Substitutions in a minibinder against a YdhG-like protein

Our target was a YdhG-like domain-containing protein from Hymenobacteraceae: MRSKTTTNQVDEYVDKLTPEKKLLAQEVRRIISGSVAHLEECVRWDCACYFFYGPVCYFASSRSGIHFGFFRGKELSDPHRRLVSRNGQYPHIKVRTLADIDETYFADLVREAVQLNQN

The starting design was a minibinder of 72 residues: SVLKEIKKLLSKYLSKELYKEAVKQIEEFSEEQKKEFLEFVKKQIAEVENMSEEQQQEDIDMAVKIRLSTYD

Backbone model:
Amino acid sequence: MRSKTTTNQVDEYVDKLTPEKKLLAQEVRRIISGSVAHLEECVRWDCACYFFYGPVCYFASSRSGIHFGFFRGKELSDPHRRLVSRNGQYPHIKVRTLADIDETYFADLVREAVQLNQN
Amino acid sequence: SVLKEIKKLLSKYLSKELYKEAVKQIEEFSEEQKKEFLEFVKKQIAEVENMSEEQQQEDIDMAVKIRLSTYD
């Protein structure tokens, strides 16, 4: 048996979701990980969080699905205006079904957010 | 009450800067939402119990900011 890495906190977070939310979270997680290499992922603040020279993005369980959000989301272009927020902070996309997932757009947001941390 | 318990925990763990605004928003929650928020706060406090007081406040502040900003 191969030596195991430490238990991945995001694996555990996703594993505890209801089947419907798990499907959504797995898709969003795959998009995030595929858009930028070497993102650090962990669970903090009751969210699955991603870092690259600073905070990048997160996803979290919500009442009707998952939220996919950005720590510096106010600074993102967001040309299709998909990001929303109750108070203008930590804006997010509400993902209730697979139809809410725009893979190219989500990946573009992640890359832009990573770029903010490198400038 | 659930709100009273929330206020008790937040007064101890949340920064003064966030306390008033957080309570203002939470007062508008339904009773079900207040119960969910209380459980969330208890969970976050347990996650930080071995941290310094400064780090506890920073983590609880961030967790509450995100939760209130994304609350439906």
């Amino acid at each position: 048996m191969r030596s195991k890495t430490t238990t991945n906190q995001v694996d555990e977070y996703v594993d505890k979701l209801t089947p419907e939310k798990k499907l959504l979270a797995q898709e969003v997680r795959r998009i995030i990980s595929g858009s930028v290499a070497h993102l650090e992922e962990c669970v903090r603040w009751d969210c699955a969080c991603y870092f690259f020279y600073g905070p990048v993005c997160y996803f979290a369980s919500s009442r009707s699905g998952i939220h996919f959000g950005f720590f510096r989301g106010k600074e993102l272009s967001d040309p299709h205006r998909r990001l929303v927020s109750r108070n203008g902070q930590y804006p997010h996309i509400k993902v209730r079904t697979l139809a809410d997932i725009d893979e190219t757009y989500f990946a573009d947001l992640v890359r832009e957010a990573v770029q903010l941390n490198q400038n | 009450s659930v709100l009273k318990e929330i206020k008790k925990l937040l007064s101890k763990y949340l920064s003064k800067e966030l306390y008033k605004e957080a309570v203002k928003q939470i007062e508008e929650f339904s009773e079900e939402q207040k119960k969910e928020f209380l459980e969330f706060v208890k969970k976050q406090i347990a996650e930080v119990e071995n941290m310094s007081e400064e780090q506890q406040q920073e983590d609880i502040d961030m967790a509450v900011k995100i939760r209130l900003s994304t609350y439906d």

All the structures and binding effects that follow came from computation, and none was measured.

The site spanned strands and loops of the target. From binder helix 4, Met62, Ala63, Lys65 and Ile66 lay across an aromatic patch formed by target Trp45, Tyr58 and Tyr90. Around it, binder Asp59 made a salt bridge with target Arg44, and binder Lys43 and Arg67 paired with target Asp46. Each mutant was built on the running best, and its substitutions were carried forward only if it ranked higher.

We began with p.Leu68Ile, which was predicted to bind about as strongly as the starting design. This helix 4 residue only grazed target Arg86 as leucine, and Arg86 and Asn87 as isoleucine, so its branching probably mattered little. Leucine stayed.

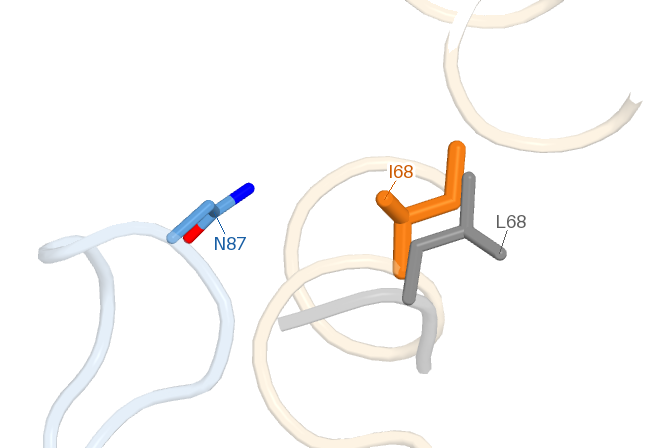
Here is p.Leu68Ile beside target Asn87, with the old side chain gray, the new one orange and target residues blue. Each close-up shows one of several predicted models, with close polar atoms joined by dashes; a bond that most other predictions lack is treated as absent in the text.

With p.Phe40Tyr and p.Ile66Leu together, the modelled hold on the target was stronger. On helix 3, tyrosine rested against target Asp46 as phenylalanine had. On helix 4, leucine kept isoleucine's contacts with target Trp45, Tyr58 and Tyr90 and also reached Cys47. Leucine may have fitted this hydrophobic patch better, but neither substitution was tested alone. Both entered the running best.

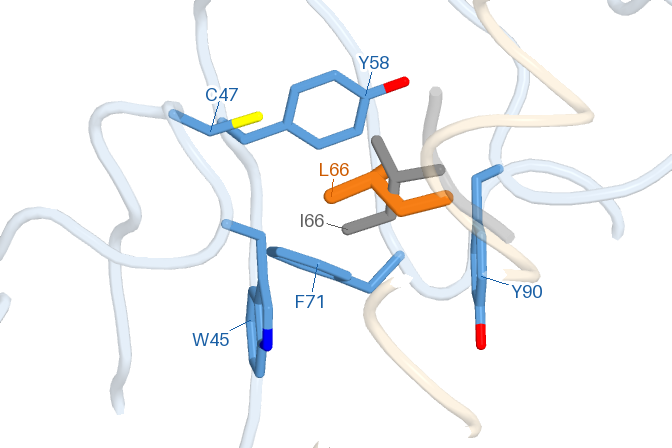
This is p.Ile66Leu among target Trp45, Cys47, Tyr58, Phe71 and Tyr90.

Under p.Leu66Pro, the computed interaction was essentially unaffected. Proline lost target Trp45 but still touched Cys47, Tyr58 and Tyr90. It usually disrupts helices, and the binder took a different pose, so this said little about tolerance in the original arrangement. Leucine was retained.

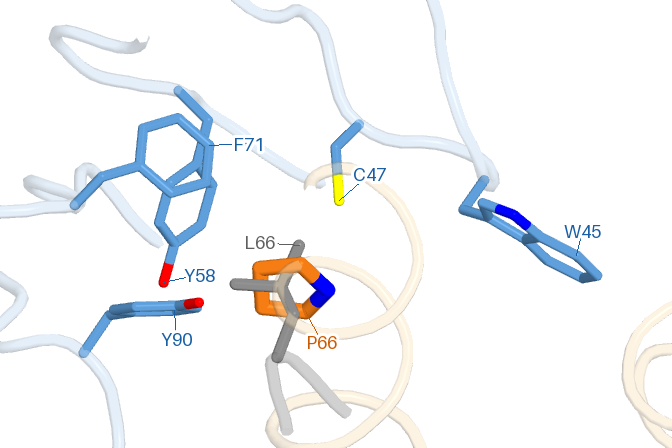
Here p.Leu66Pro appears with target Trp45, Cys47, Tyr58 and Tyr90.

For p.Met62Tyr with p.Lys65Ile, the prediction was that binding went down. On helix 4, tyrosine met target Trp45, Phe71 and Tyr90, as methionine had, while isoleucine touched Tyr90 without lysine's hydrogen bond. The binder shifted, and its Tyr40 left target Asp46. Two stiffer side chains may have adapted less well to the aromatic surface, and the pair was dropped.

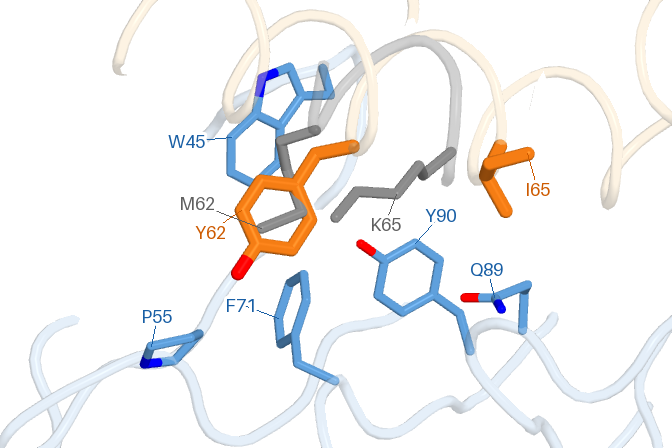
These are p.Met62Tyr and p.Lys65Ile near target Trp45, Phe71 and Tyr90.

Incorporating p.Ser69Arg greatly reduced predicted affinity. Near the end of helix 4, serine had made a backbone-to-backbone hydrogen bond with target Arg86. Arginine lost it, kept the contacts with target Gln89 and reached His92 as the binder moved. The long, charged side chain was probably hard to accommodate against this loop.

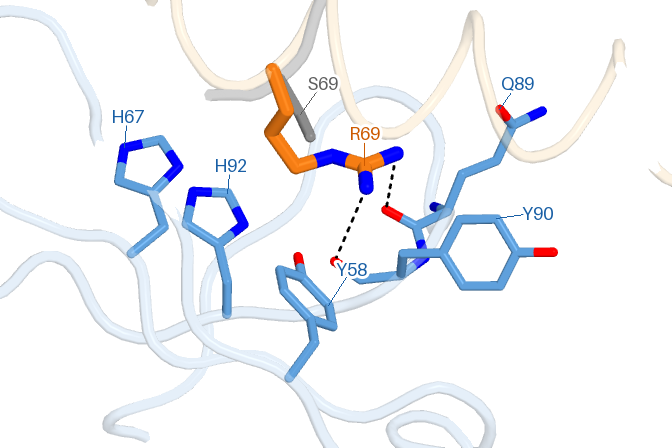
With the old binder overlaid on the new pose, p.Ser69Arg is shown near target His67, Gln89 and His92.

Modelled binding with p.Ala63Gln worsened sharply. Both side chains touched target Trp45 from helix 4, but with glutamine, binder Asp59 no longer lay against that ring and binder Leu66 lost target Cys47. Extra bulk may have propped the helix away from the surface.

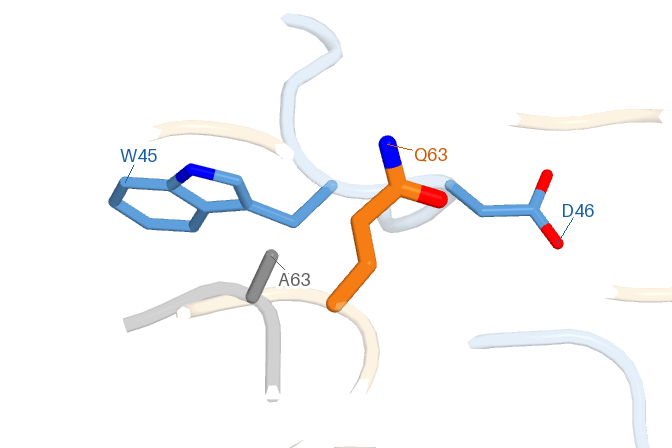
This is p.Ala63Gln beside target Trp45 and Asp46.

The mutant combining p.Ala63Gly and p.Lys65Ile seemed, in the model, to bind less strongly than the running best. Glycine gave up most of alanine's contact with target Trp45. Isoleucine lay against target Gln89 and Tyr90 but lost the hydrogen bond to Tyr90, and binder Met62 also lost touch with that ring. This mutant alone could not separate the two effects.

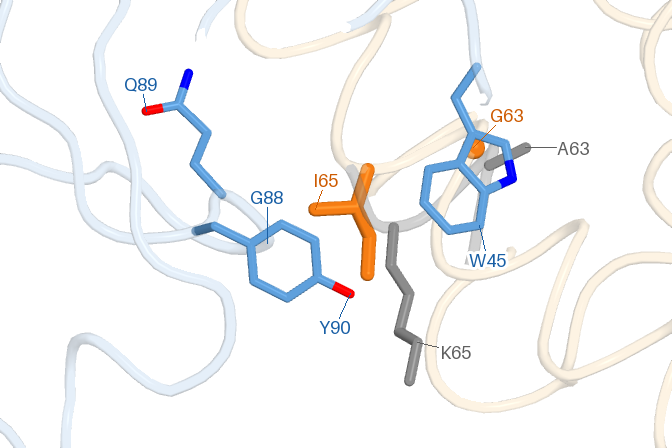
Here are p.Ala63Gly and p.Lys65Ile with target Trp45, Gln89 and Tyr90.

In the p.Tyr40Trp mutant, the predicted hold was weaker. Tryptophan replaced tyrosine's packing against target Asp46 with a hydrogen bond, but binder Lys43 lost its salt bridge to that aspartate, and binder Asp59 lost a hydrogen bond to target Trp45. The new bond apparently did not repay the disturbance around it.

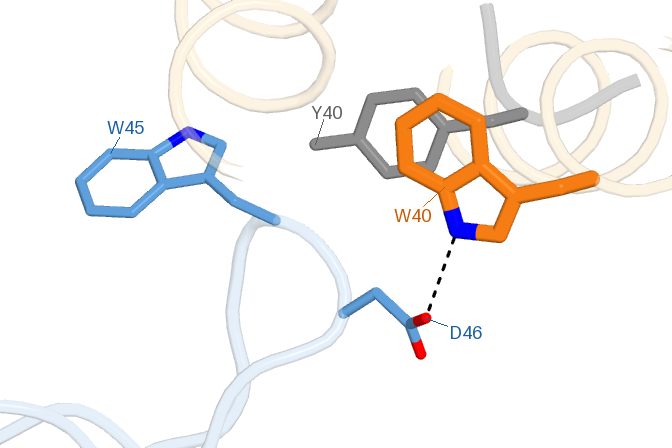
This view shows p.Tyr40Trp with target Trp45 and Asp46.

Under p.Ala63Met, the computed interaction was strongly disfavoured. Methionine touched target Trp45 as alanine had, yet binder Asp59 lost a hydrogen bond to it and binder Thr70 left target Tyr58. Since polar glutamine and hydrophobic methionine both fared badly, size looked like the problem.

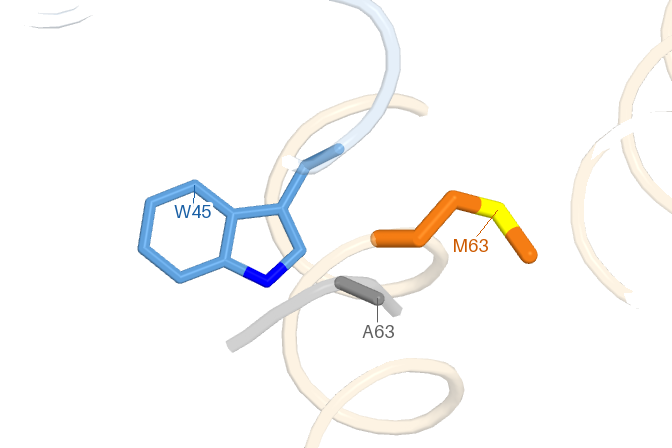
Here p.Ala63Met sits beside target Trp45.

For p.Ala63Gly alone, the prediction was that binding went up, making this the running best. Glycine hardly met target Trp45, but binder Gln44 now lay against that ring and binder Met62 reached target Pro55. Removing a methyl group may have let the neighbours settle closer, outweighing glycine's usual cost in a helix. The result also pointed to p.Lys65Ile as the liability when the two were paired. Binder Lys65 lost its hydrogen bond to target Tyr90 here too, so that bond alone could not explain the difference.

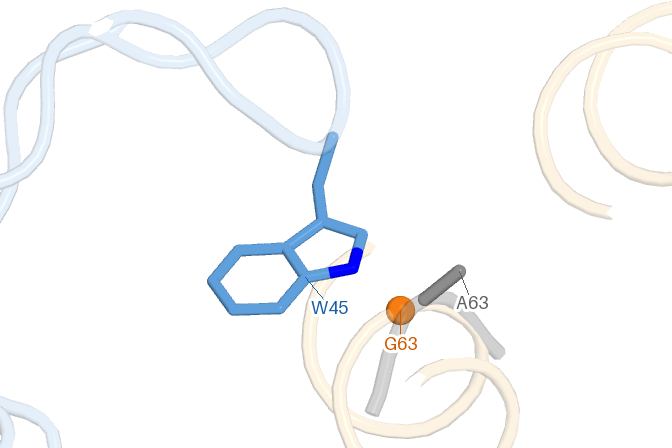
This is p.Ala63Gly next to target Trp45.

Incorporating p.Gly63Tyr cut predicted affinity steeply. Tyrosine made the contact with target Trp45 that glycine largely lacked, but binder Tyr40 lost both target Trp45 and Asp46, and the salt bridge from binder Lys43 broke. Once more, a large side chain here seemed to cost its neighbours their contacts.

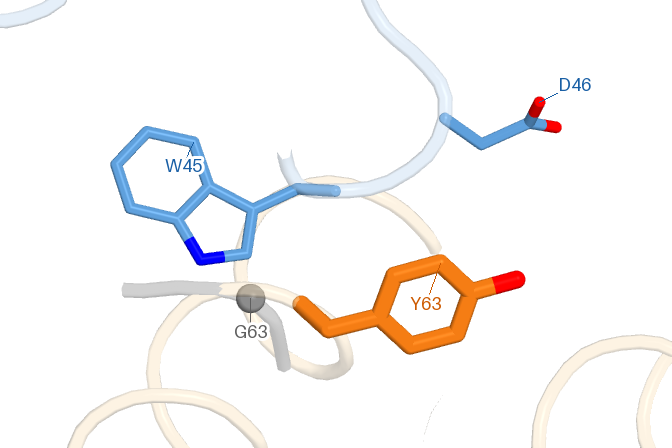
Here p.Gly63Tyr appears with target Trp45 and Asp46.

Computed binding with p.Asp59Trp held about level. On helix 4, aspartate had offered a salt bridge to target Arg44 and a side-chain hydrogen bond to Trp45. Tryptophan lay against both and kept the backbone hydrogen bond to Trp45, so packing may have compensated for the lost polar bonds. Aspartate stayed.

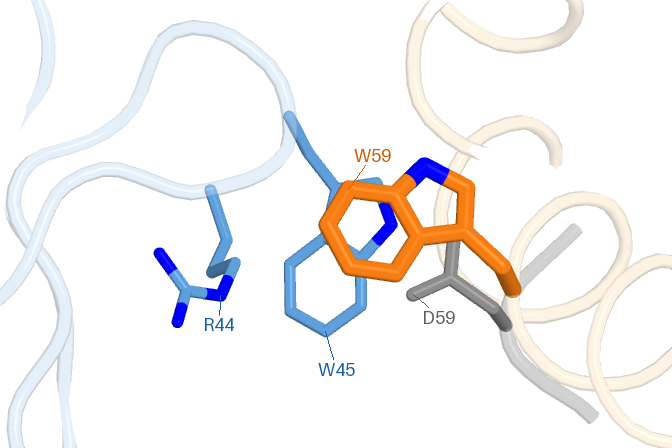
This view shows p.Asp59Trp with target Arg44 and Trp45.

The mutant with p.Glu47Gln and p.Thr70Gly was predicted to bind less strongly than the running best. On helix 3, glutamine still touched target Arg44, but a hydrogen bond replaced the salt bridge. On helix 4, glycine lost threonine's contact with target Tyr58 and merely brushed His67. The lost charge, the lost packing or both could have been responsible.

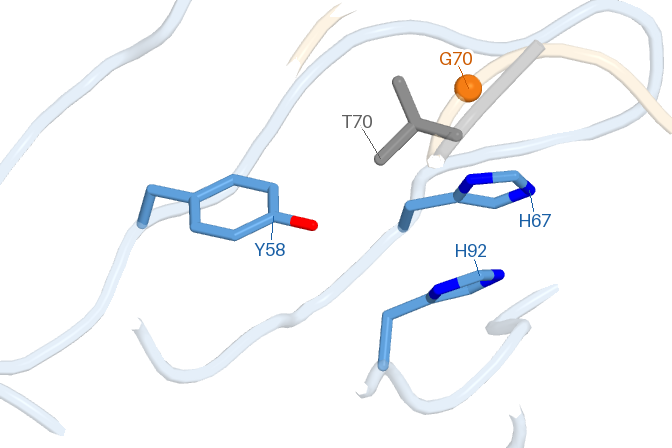
Here is p.Thr70Gly near target Tyr58, His67 and His92.

With p.Asp59Asn and p.Gly63Ala, the modelled hold was weaker. Asparagine lost the salt bridge to target Arg44 and kept only the backbone hydrogen bond to Trp45. Alanine again pressed on that ring, and binder Glu47 came near the like charge of target Asp46. Alanine had already ranked below glycine, so the decline could not be pinned on asparagine.

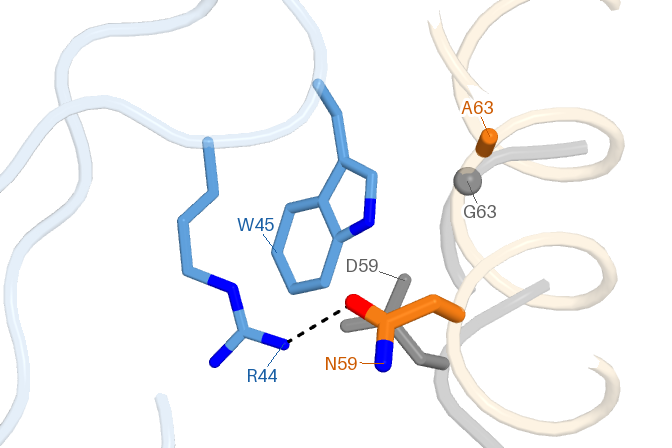
These are p.Asp59Asn and p.Gly63Ala beside target Arg44 and Trp45.

Under p.Glu27Lys, the computed interaction was favoured, and lysine joined the running best. This reversed a charge on helix 2, but neither side chain made lasting contact with the target, so the contacts did not explain the gain.

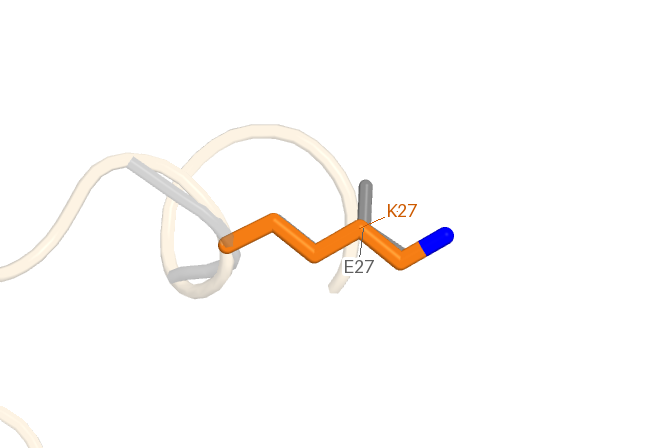
Here p.Glu27Lys is shown with the old binder overlaid on the new pose and no target residue near enough to draw.

For p.Tyr40His, the prediction was that binding fell a long way. Tyrosine had touched target Trp45 and Asp46, whereas histidine kept only Asp46, adding a hydrogen bond to it. The binder shifted, and helix 2 lost packing against target Arg86, Asn87 and Gly88. As with tryptophan, bonding to the aspartate seemed poor compensation for losses elsewhere.

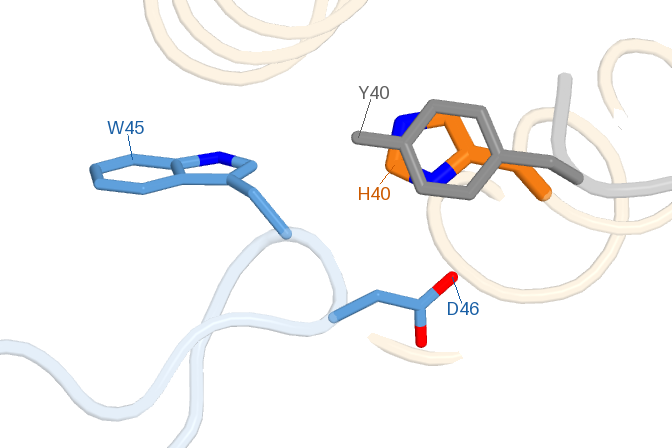
This is p.Tyr40His beside target Trp45 and Asp46.

The best design overall carried p.Glu27Lys, p.Phe40Tyr, p.Ala63Gly and p.Ile66Leu. It ranked far above the start, and its interface was predicted with confidence.

Its sequence was: SVLKEIKKLLSKYLSKELYKEAVKQIKEFSEEQKKEFLEYVKKQIAEVENMSEEQQQEDIDMGVKLRLSTYD

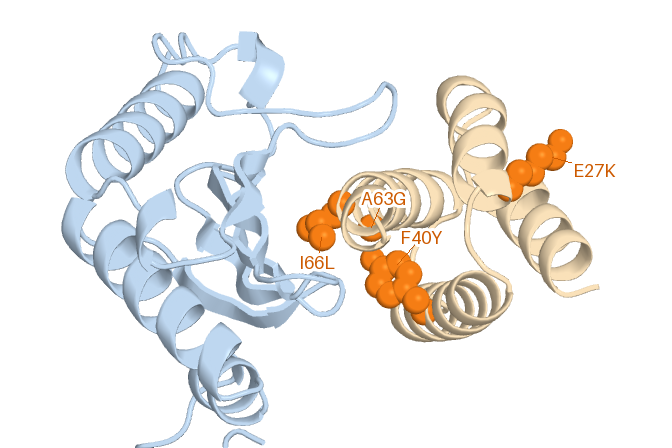
The whole complex is shown with the target pale blue, the binder pale orange and the side chains that differ from the start as orange spheres.

So what did this target want? The predictions favoured a close fit of helix 4 over target Trp45, Tyr58 and Tyr90, carried by hydrophobic binder Met62 and Leu66, with glycine at 63 and lysine rather than isoleucine at 65. At binder position 40, they preferred tyrosine to tryptophan or histidine, and at 69, small serine to arginine.

Around that core, binder Glu28, Lys43 and Asp59 paired with target Arg86, Asp46 and Arg44, respectively, although tryptophan served about as well at 59. Lysine at binder position 27 helped for reasons that remained unclear. Above all, the predictions argued against bulk at binder position 63, where leaving room for target Trp45 appeared to be worth more than touching it.